# Mutations in a nanobody against a DUF2384 domain-containing protein

A phenylalanine on a loop, just past the end of a short helix, was the landmark of this site on the target, a DUF2384 domain-containing protein. Around it lay a mixture of aromatic, aliphatic, polar and charged residues.

Target sequence: MNGQSISDQTWAGVRAEFTLPSLELVRRRLSELMEDPEPVIRQLVRVFIDDGTFCPGFQFLSGGQLHPTVTGLFRRAMELDIPHNYFTTWMVTPSRDLAGSRPVDRLKTNPAPLHRALESFRWR

Starting nanobody: QVQLQESGGGLVQPGGSLRLSCAASGYSISRYSSNWVRQAPGEGREWVSGIDGDSGTTYYADSVKGRFTIARDNVKNTLYLLMDSLKSDDTAVYYCARNLFLDRLLANYGYWGQGTQVTVSS

Folding the sequences together gives this model.
Amino acid sequence: MNGQSISDQTWAGVRAEFTLPSLELVRRRLSELMEDPEPVIRQLVRVFIDDGTFCPGFQFLSGGQLHPTVTGLFRRAMELDIPHNYFTTWMVTPSRDLAGSRPVDRLKTNPAPLHRALESFRWR
Amino acid sequence: QVQLQESGGGLVQPGGSLRLSCAASGYSISRYSSNWVRQAPGEGREWVSGIDGDSGTTYYADSVKGRFTIARDNVKNTLYLLMDSLKSDDTAVYYCARNLFLDRLLANYGYWGQGTQVTVSS
């Protein structure tokens, strides 16, 4: 593995502010809330840490639905071949393209500036 | 159906203590993350403390660490906030709120109580 690794401090921060439930826990909770959770499960934002798969908590609305802005941004990130872990890092990192705000702090606003910022993101 | 009702607020002197309660109905408190959020006069809402529904892990805003304790009673289906060493800056309406998983993005919270007033004055 060659390239910049995302720090343990970054994941500790995501866990502390938003939680970072395992995919297994998320599947169980969604199955308790809805008859067919698979459409939601297929759209989940995931991060891969050591041998585990986790789902950042900032994507979840109270009723078990996913935040549509997050889901839209993630879909675009996958089209841009942005690695999963770097997408979550981008969501929680202040950006000059957003006047110093983090993308996660702008989820209630018009999503177009977030999409533009994502298009400009350089993870390498 | 889902209802949250806070109680226990009041007027207290600096250095004093209060216990807030939030009675939940229409769901089991152990299956959701539960949160206390406050709103001071003329300000936006500020997340104060939360307890994760599955693990029971507790979290606190830096401004209240060491002074406030969140707790829940799954039998009574009730959330608590024990507030010690109260300061004038703690004056606010305190709300309980739930979310599927604990997070600090208040915009994602779908269920809120009506609030209870806490006033800390000398």
């Amino acid at each position: 593995m060659n390239g910049q690794s995302i720090s343990d401090q970054t994941w500790a921060g995501v866990r502390a502010e938003f939680t970072l439930p395992s995919l297994e826990l998320v599947r169980r909770r969604l199955s308790e809330l809805m008859e067919d959770p698979e459409p939601v499960i297929r759209q989940l934002v995931r991060v891969f840490i050591d041998d585990g798969t986790f789902c950042p908590g900032f994507q979840f609305l109270s009723g078990g639905q996913l935040h549509p802005t997050v889901t839209g941004l993630f879909r675009r990130a996958m089209e841009l071949d942005i690695p999963h872990n770097y997408f979550t890092t981008w969501m929680v990192t202040p950006s000059r393209d957003l006047a110093g705000s983090r993308p996660v702090d702008r989820l209630k606003t018009n999503p177009a500036p977030l999409h533009r910022a994502l298009e400009s993101f350089r993870w390498r | 159906q889902v209802q949250l009702q806070e109680s226990g607020g009041g007027l207290v002197q600096p250095g004093g203590s209060l216990r807030l309660s939030c009675a939940a109905s229409g769901y089991s408190i152990s299956r959701y993350s539960s949160n206390w959020v406050r709103q001071a006069p003329g300000e936006g809402r500020e997340w104060v403390s939360g307890i994760d529904g599955d693990s029971g892990t507790t979290y606190y805003a830096d401004s209240v660490k060491g002074r406030f304790t969140i707790a829940r009673d799954n039998v009574k289906n009730t959330l608590y906030l024990l507030m010690d060493s109260l300061k004038s800056d703690d004056t606010a309406v305190y709300y309980c709120a739930r979310n599927l998983f604990l997070d600090r993005l208040l915009a994602n919270y779908g269920y809120w109580g009506q609030g209870t007033q806490v006033t800390v004055s000398s």

That landmark was Phe60, with numbering running sequentially along each chain rather than by an antibody scheme. All structures and effects on binding here came from a prediction model, so they are plausible estimates and not measurements. Each variant was made from the working design, meaning the best one up to that point.

## L105E

The first mutation replaced Leu105, in the binder's CDR3 loop, with glutamate. The starting design had no reliable pose, so the leucine's contacts were unknown. The change was predicted to diminish binding. The variant could not be placed reliably either, leaving no structural explanation, and the start remained the working design.

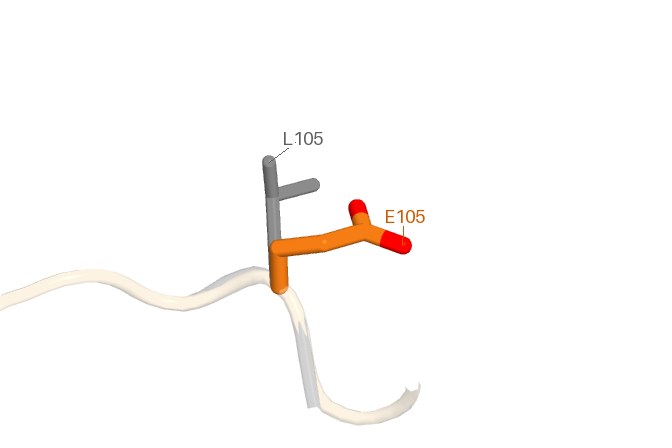
L105E, with the old binder laid onto the new pose, shows the old side chain in gray and the new in orange, while target residues, blue elsewhere, are too distant to be drawn. Here and below, any dashes link polar atoms that lie close in one sampled model; the text counts only contacts that most of the models share.

## L102F

Leu102, another CDR3 residue without known contacts, became phenylalanine. This variant was more likely to bind, by the model, and became the working design.

A credible pose now emerged, with Phe102 resting against the target's Glu17 and Thr19 and its backbone hydrogen-bonded to Thr19. Since that bond needs no particular side chain, the ring probably contributed by offering a broader packing surface that settled the loop.

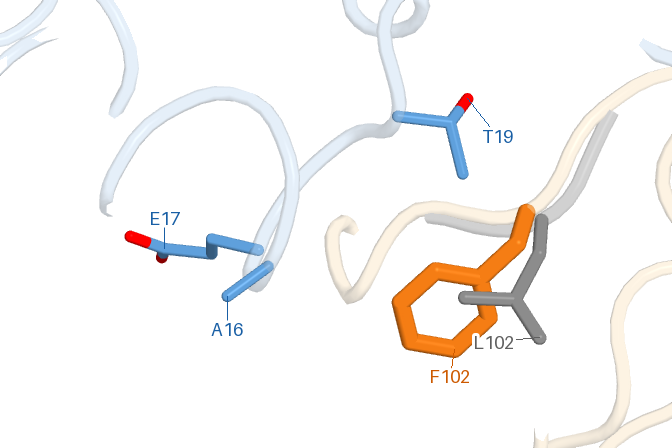
L102F is shown beside target residues Ala16, Glu17 and Thr19.

## D103P

The binder's neighbouring Asp103, which lay against the target's Phe18, was changed to proline. This was expected to hurt badly and was not kept. The model lost confidence in the pose, perhaps because proline restricts the backbone and removes its amide hydrogen, here directly beside the newly placed Phe102.

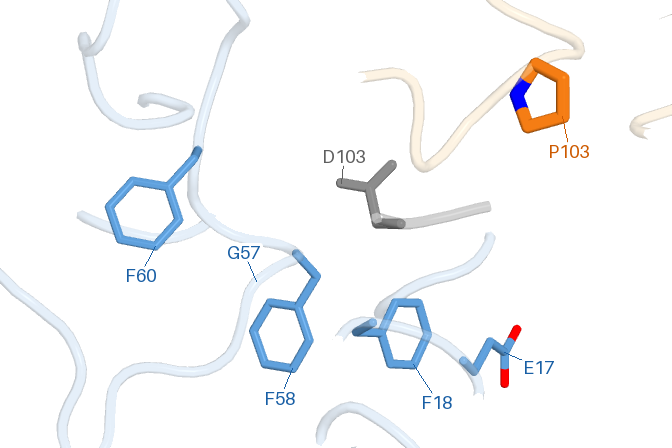
D103P is laid onto the earlier pose, near target residues Glu17, Phe18, Gly57, Phe58 and Phe60.

## F101N

Asparagine replaced the binder's Phe101, whose ring nestled among the target's Pro21, Leu25, Val26, Arg29 and Phe60. Binding was predicted to diminish sharply, so the phenylalanine stayed. No dependable pose remained, and a small polar amide was presumably a poor filling for this largely hydrophobic pocket.

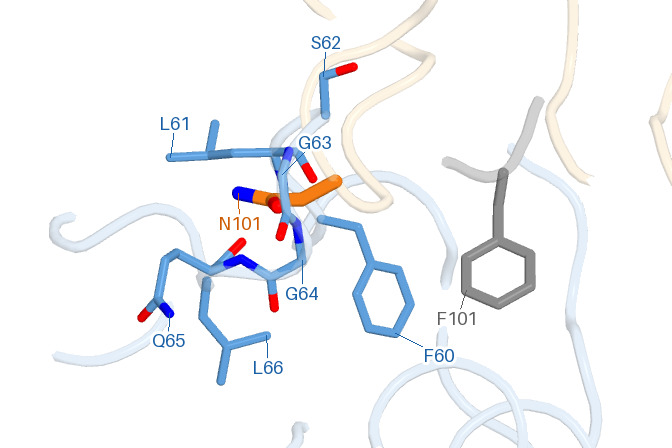
F101N is laid onto the earlier pose, alongside the target stretch from Phe60 to Leu66.

## L105I

In the working design, the binder's Leu105 packed against the target's Phe18, Phe58 and Val104. Exchanging it for isoleucine made the nanobody far less likely to bind, by the model, and left its placement uncertain. The two residues are isomers, so shape was the likely cause: isoleucine branches next to the backbone and may not have reached the patch in the same way. Leucine was retained.

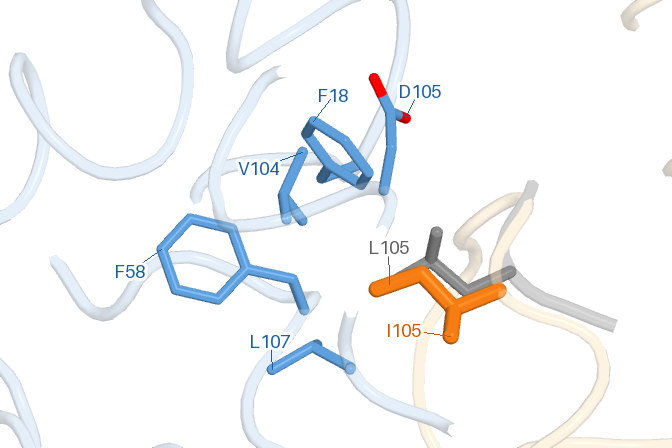
L105I appears with target residues Phe18, Phe58, Val104, Asp105 and Leu107.

## N99A

Asn99, early in CDR3, made a hydrogen bond to the backbone of the target's Ser62. Shortening it to alanine was predicted to boost binding, and N99A joined L102F in the working design.

Ala99 only grazed Ser62, but the binder's Leu100 now packed against the target's Phe60. Meanwhile, binder residues Asp103, Asn108 and Tyr111 lost their packing against target residues Phe18, Leu61 and Ser62, respectively. The smaller side chain may have let the loop shift into a hydrophobic contact worth more than those it gave up.

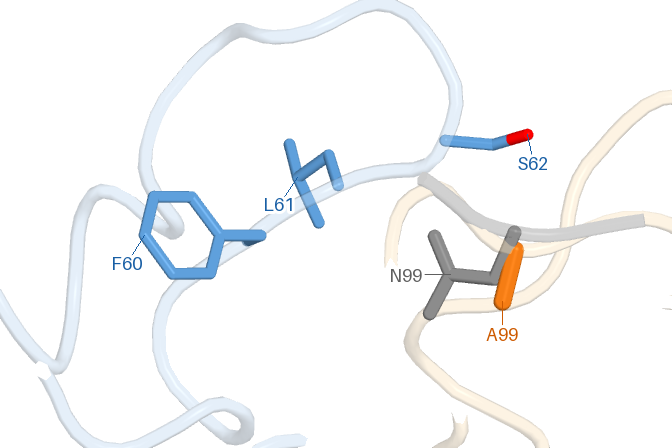
N99A is shown next to target residues Phe60, Leu61 and Ser62.

## R31D

This mutation reversed the charge of Arg31 in CDR1. The arginine formed a salt bridge with the target's Glu32 and, through its backbone, a hydrogen bond to the target's Arg29, whose positive charge lay close to its own. Aspartate was expected to hurt greatly and was dropped.

The variant had no trustworthy pose. Losing the salt bridge and putting an acid near Glu32 probably outweighed any relief from repulsion by Arg29.

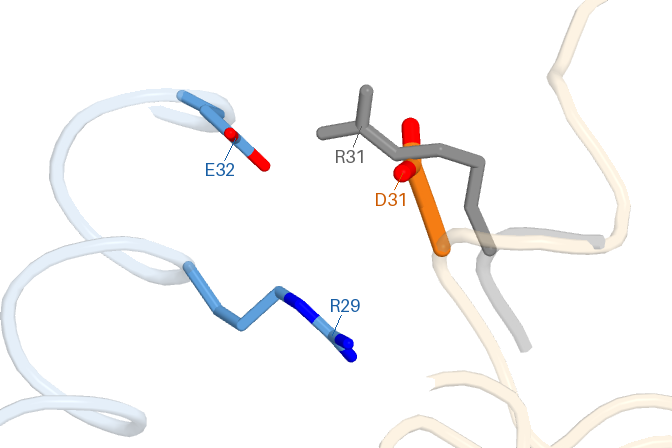
R31D appears with target residues Arg29 and Glu32.

## N108D

Aspartate replaced Asn108 in CDR3, which hydrogen-bonded to the backbone of the target's Phe58 and shared a backbone-to-backbone bond with the target's Ser62. By the model, this variant was much less likely to bind, and it was set aside.

Its pose was unresolved. Aspartate has nearly the shape of asparagine, but its charged side chain cannot donate a hydrogen bond, which would make it a poor partner for a backbone carbonyl.

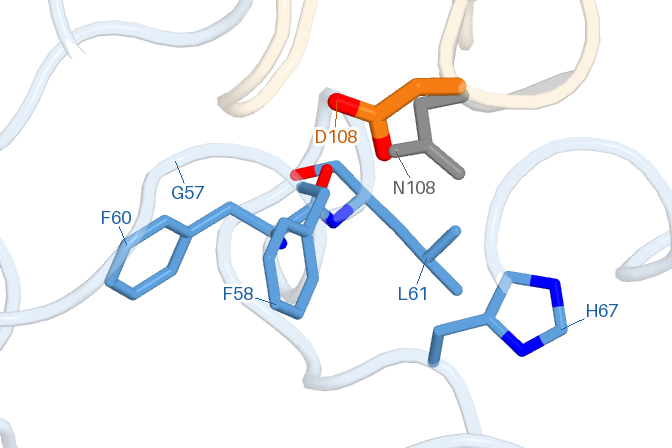
N108D is laid onto the earlier pose, among target residues Gly57, Phe58, Phe60, Leu61 and His67.

## Y32I

Tyr32 in CDR1, which only brushed the target's Arg29, Leu33 and Ser62, became isoleucine. The mutation was predicted to diminish binding severely and was rejected. The model could no longer place the binder with confidence. Such light contacts did not explain so large a loss, although the ring may have supported the binder's own loops.

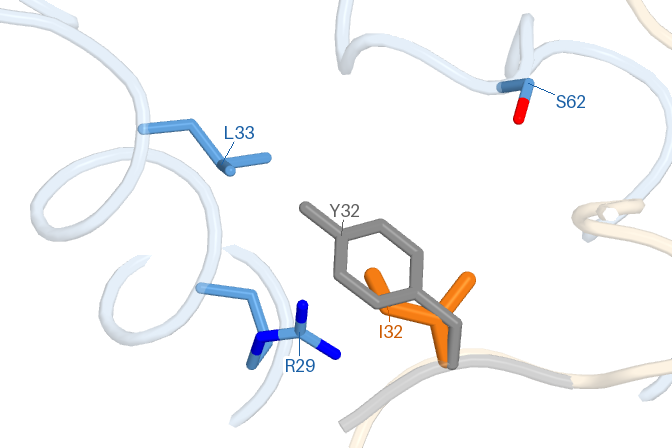
Y32I is laid onto the earlier pose, near target residues Arg29, Leu33 and Ser62.

## L105F

The binder's Leu105, still against the target's Phe18, Phe58 and Val104, was next changed to phenylalanine. This was expected to hurt considerably, and leucine again stayed. No reliable pose formed, possibly because the ring was too bulky. Together with the glutamate and isoleucine variants, this suggested that the position needed leucine's shape as well as its hydrophobicity.

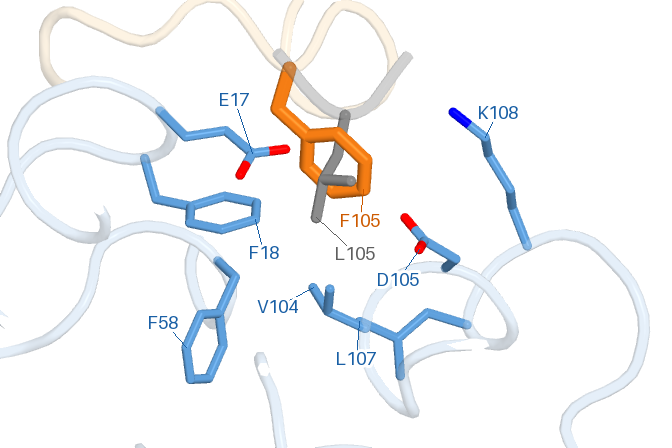
L105F is shown among target residues including Phe18, Phe58, Val104 and Lys108.

## F101R

Arginine took the place of the binder's Phe101 in the pocket between the target's Phe60 and the helix bearing Leu25, Val26 and Arg29. The model judged binding far less likely, and the working design was unchanged. There was no convincing pose to inspect, but burying a positive charge among hydrophobic residues, close to Arg29, would probably be costly.

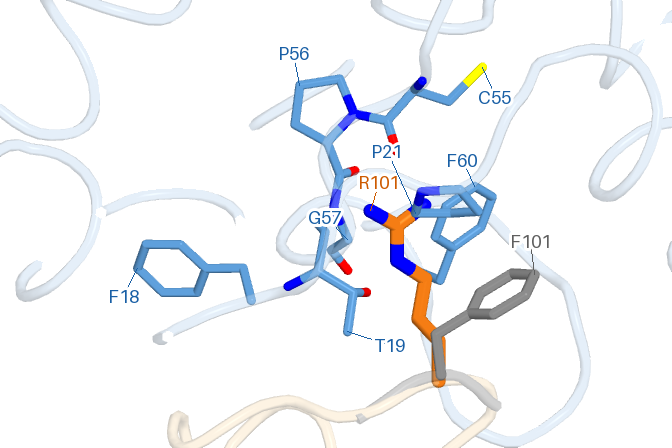
F101R is laid onto the earlier pose, with target residues including Phe18, Thr19, Pro21 and Phe60.

## Y32R

The binder's Tyr32, in glancing contact with the target's Arg29, Leu33 and Ser62, was now exchanged for arginine. Predicted binding diminished steeply, so tyrosine was kept. The pose became uncertain. Repulsion from Arg29 might have contributed, but uncharged isoleucine had also fared badly, making loss of the tyrosine itself the likelier shared cause.

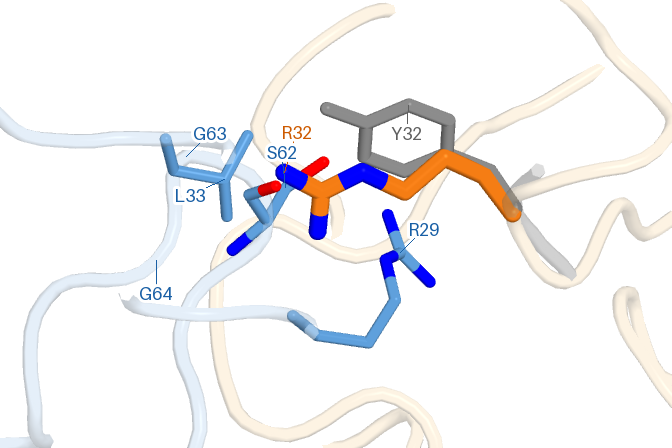
Y32R is laid onto the earlier pose, beside target residues Arg29, Leu33, Ser62, Gly63 and Gly64.

## F101W

Tryptophan put a larger aromatic group where the binder's Phe101 met the target's Pro21, Leu25, Val26, Arg29 and Phe60. It was expected to hurt severely and was not carried forward.

The model found no assured placement. With polar, charged and larger aromatic replacements all disfavored, the pocket seemed to suit a nonpolar ring of about phenylalanine's size.

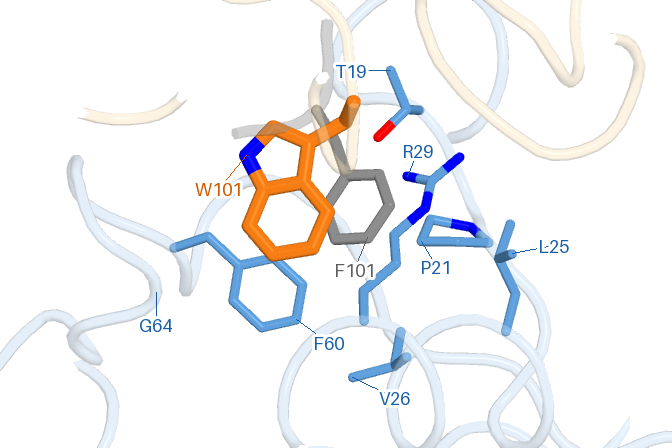
F101W appears with target residues including Pro21, Leu25, Val26, Arg29 and Phe60.

## D103S

Serine replaced the binder's Asp103, which by now only skimmed the target's Glu17, Phe18, Gly57 and Phe58. The mutation was predicted to boost binding greatly and entered the working design alongside L102F and N99A.

Ser103 itself touched Glu17 and Phe18 only lightly. Elsewhere, the binder's Asn108 gained packing against the target's Phe58 and a hydrogen bond to the backbone of Phe60. The binder's Tyr111 returned to the target's Ser62, while its Leu105 lost packing against Phe58. Removing a negative charge near Glu17 may have let the loop seat better. Proline had removed that charge too, but serine presumably did so without straining the backbone.

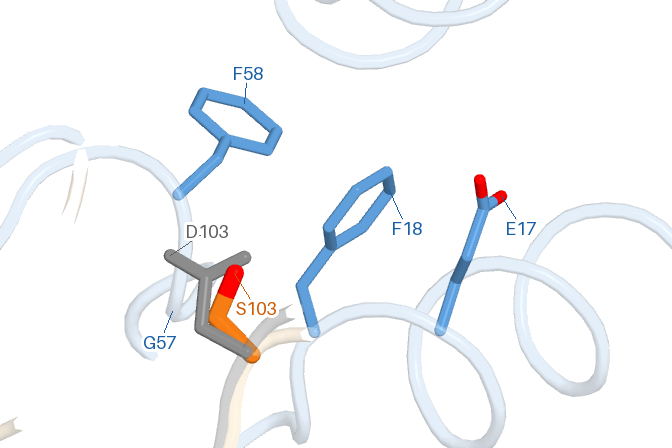
D103S is shown with target residues Glu17, Phe18, Gly57 and Phe58.

## R98S

Arg98, at the base of CDR3, became serine. The arginine's side chain had hydrogen-bonded to both the backbone and side chain of the target's Ser62, and its own backbone also bonded to that residue. The variant was far less likely to bind, by the model, and was discarded.

Ser98 kept only the bond made by its backbone, probably because it was too short to reach further. A new salt bridge between the binder's Asp54 and the target's Arg29 apparently did not compensate.

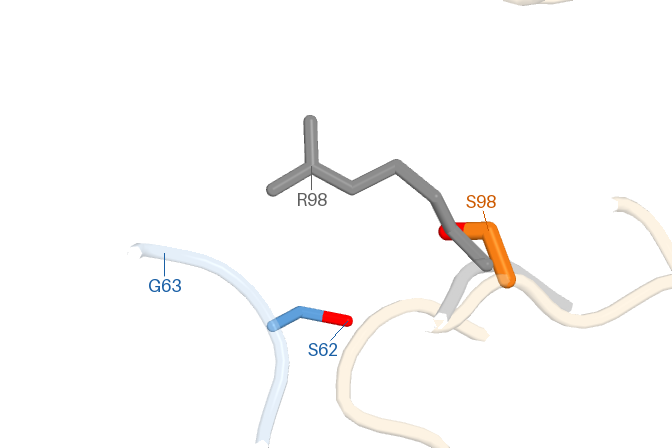
R98S appears beside target residues Ser62 and Gly63.

## N108A

Alanine replaced the binder's Asn108, which now lay against the target's Phe58 and hydrogen-bonded to the backbones of Phe58 and Phe60. The change was expected to hurt, and asparagine remained.

Ala108 made just a backbone-to-backbone bond with the target's Ser62. Binder residues Asp54, Tyr59 and Phe102 gained packing against target residues Leu25, Ala16 and Phe18, respectively. However, the binder's Arg98 lost part of its bonding to Ser62, and its Leu100 came away from Phe60. As with aspartate, the likely problem was the missing amide donor, whose absence here seemed to shift the wider interface.

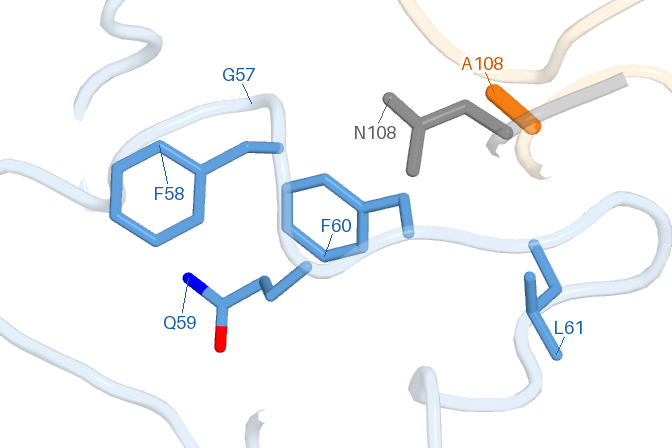
N108A is shown along the target stretch from Gly57 to Leu61.

## N99A, L102F and D103S together

The best design overall carried these three CDR3 mutations. It had a confidently modelled interface and was predicted to be far more likely to bind than the start.

Final nanobody: QVQLQESGGGLVQPGGSLRLSCAASGYSISRYSSNWVRQAPGEGREWVSGIDGDSGTTYYADSVKGRFTIARDNVKNTLYLLMDSLKSDDTAVYYCARALFFSRLLANYGYWGQGTQVTVSS

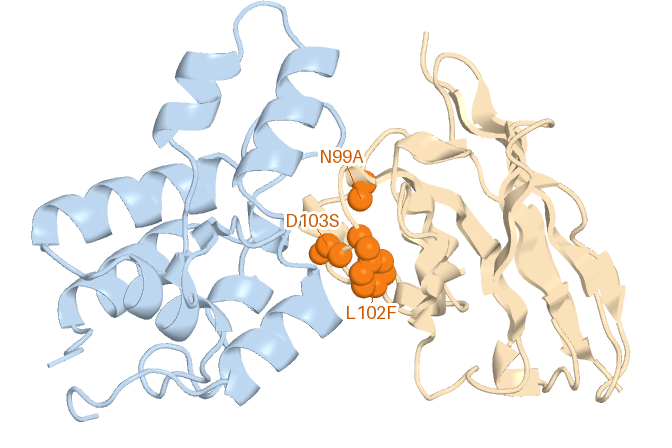
The whole final complex is shown with the target in pale blue, the binder in pale orange and the side chains from N99A, L102F and D103S as orange spheres.

The predictions favored a CDR3 with closely fitted hydrophobic side chains: Phe101 in the pocket beside the target's Phe60, Leu100 against the target's Leu33 and Phe60, Phe102 on the target's Thr19, and Leu105 on the target's Phe18 and Val104. Around that core they favored specific polar partners, with the binder's Arg98 bonded to the target's Ser62, its Asn108 to the backbone of Phe58 and Phe60, and its Arg31 paired with Glu32.

Small, uncharged residues were preferred at binder positions 99 and 103, and tyrosine at 32 despite its faint contacts. The model disfavored acids at binder positions 31, 103, 105 and 108, proline at 103, and shorter side chains at 98 and 108. At 101 and 105, even the conservative changes of size or branching were predicted to diminish binding sharply.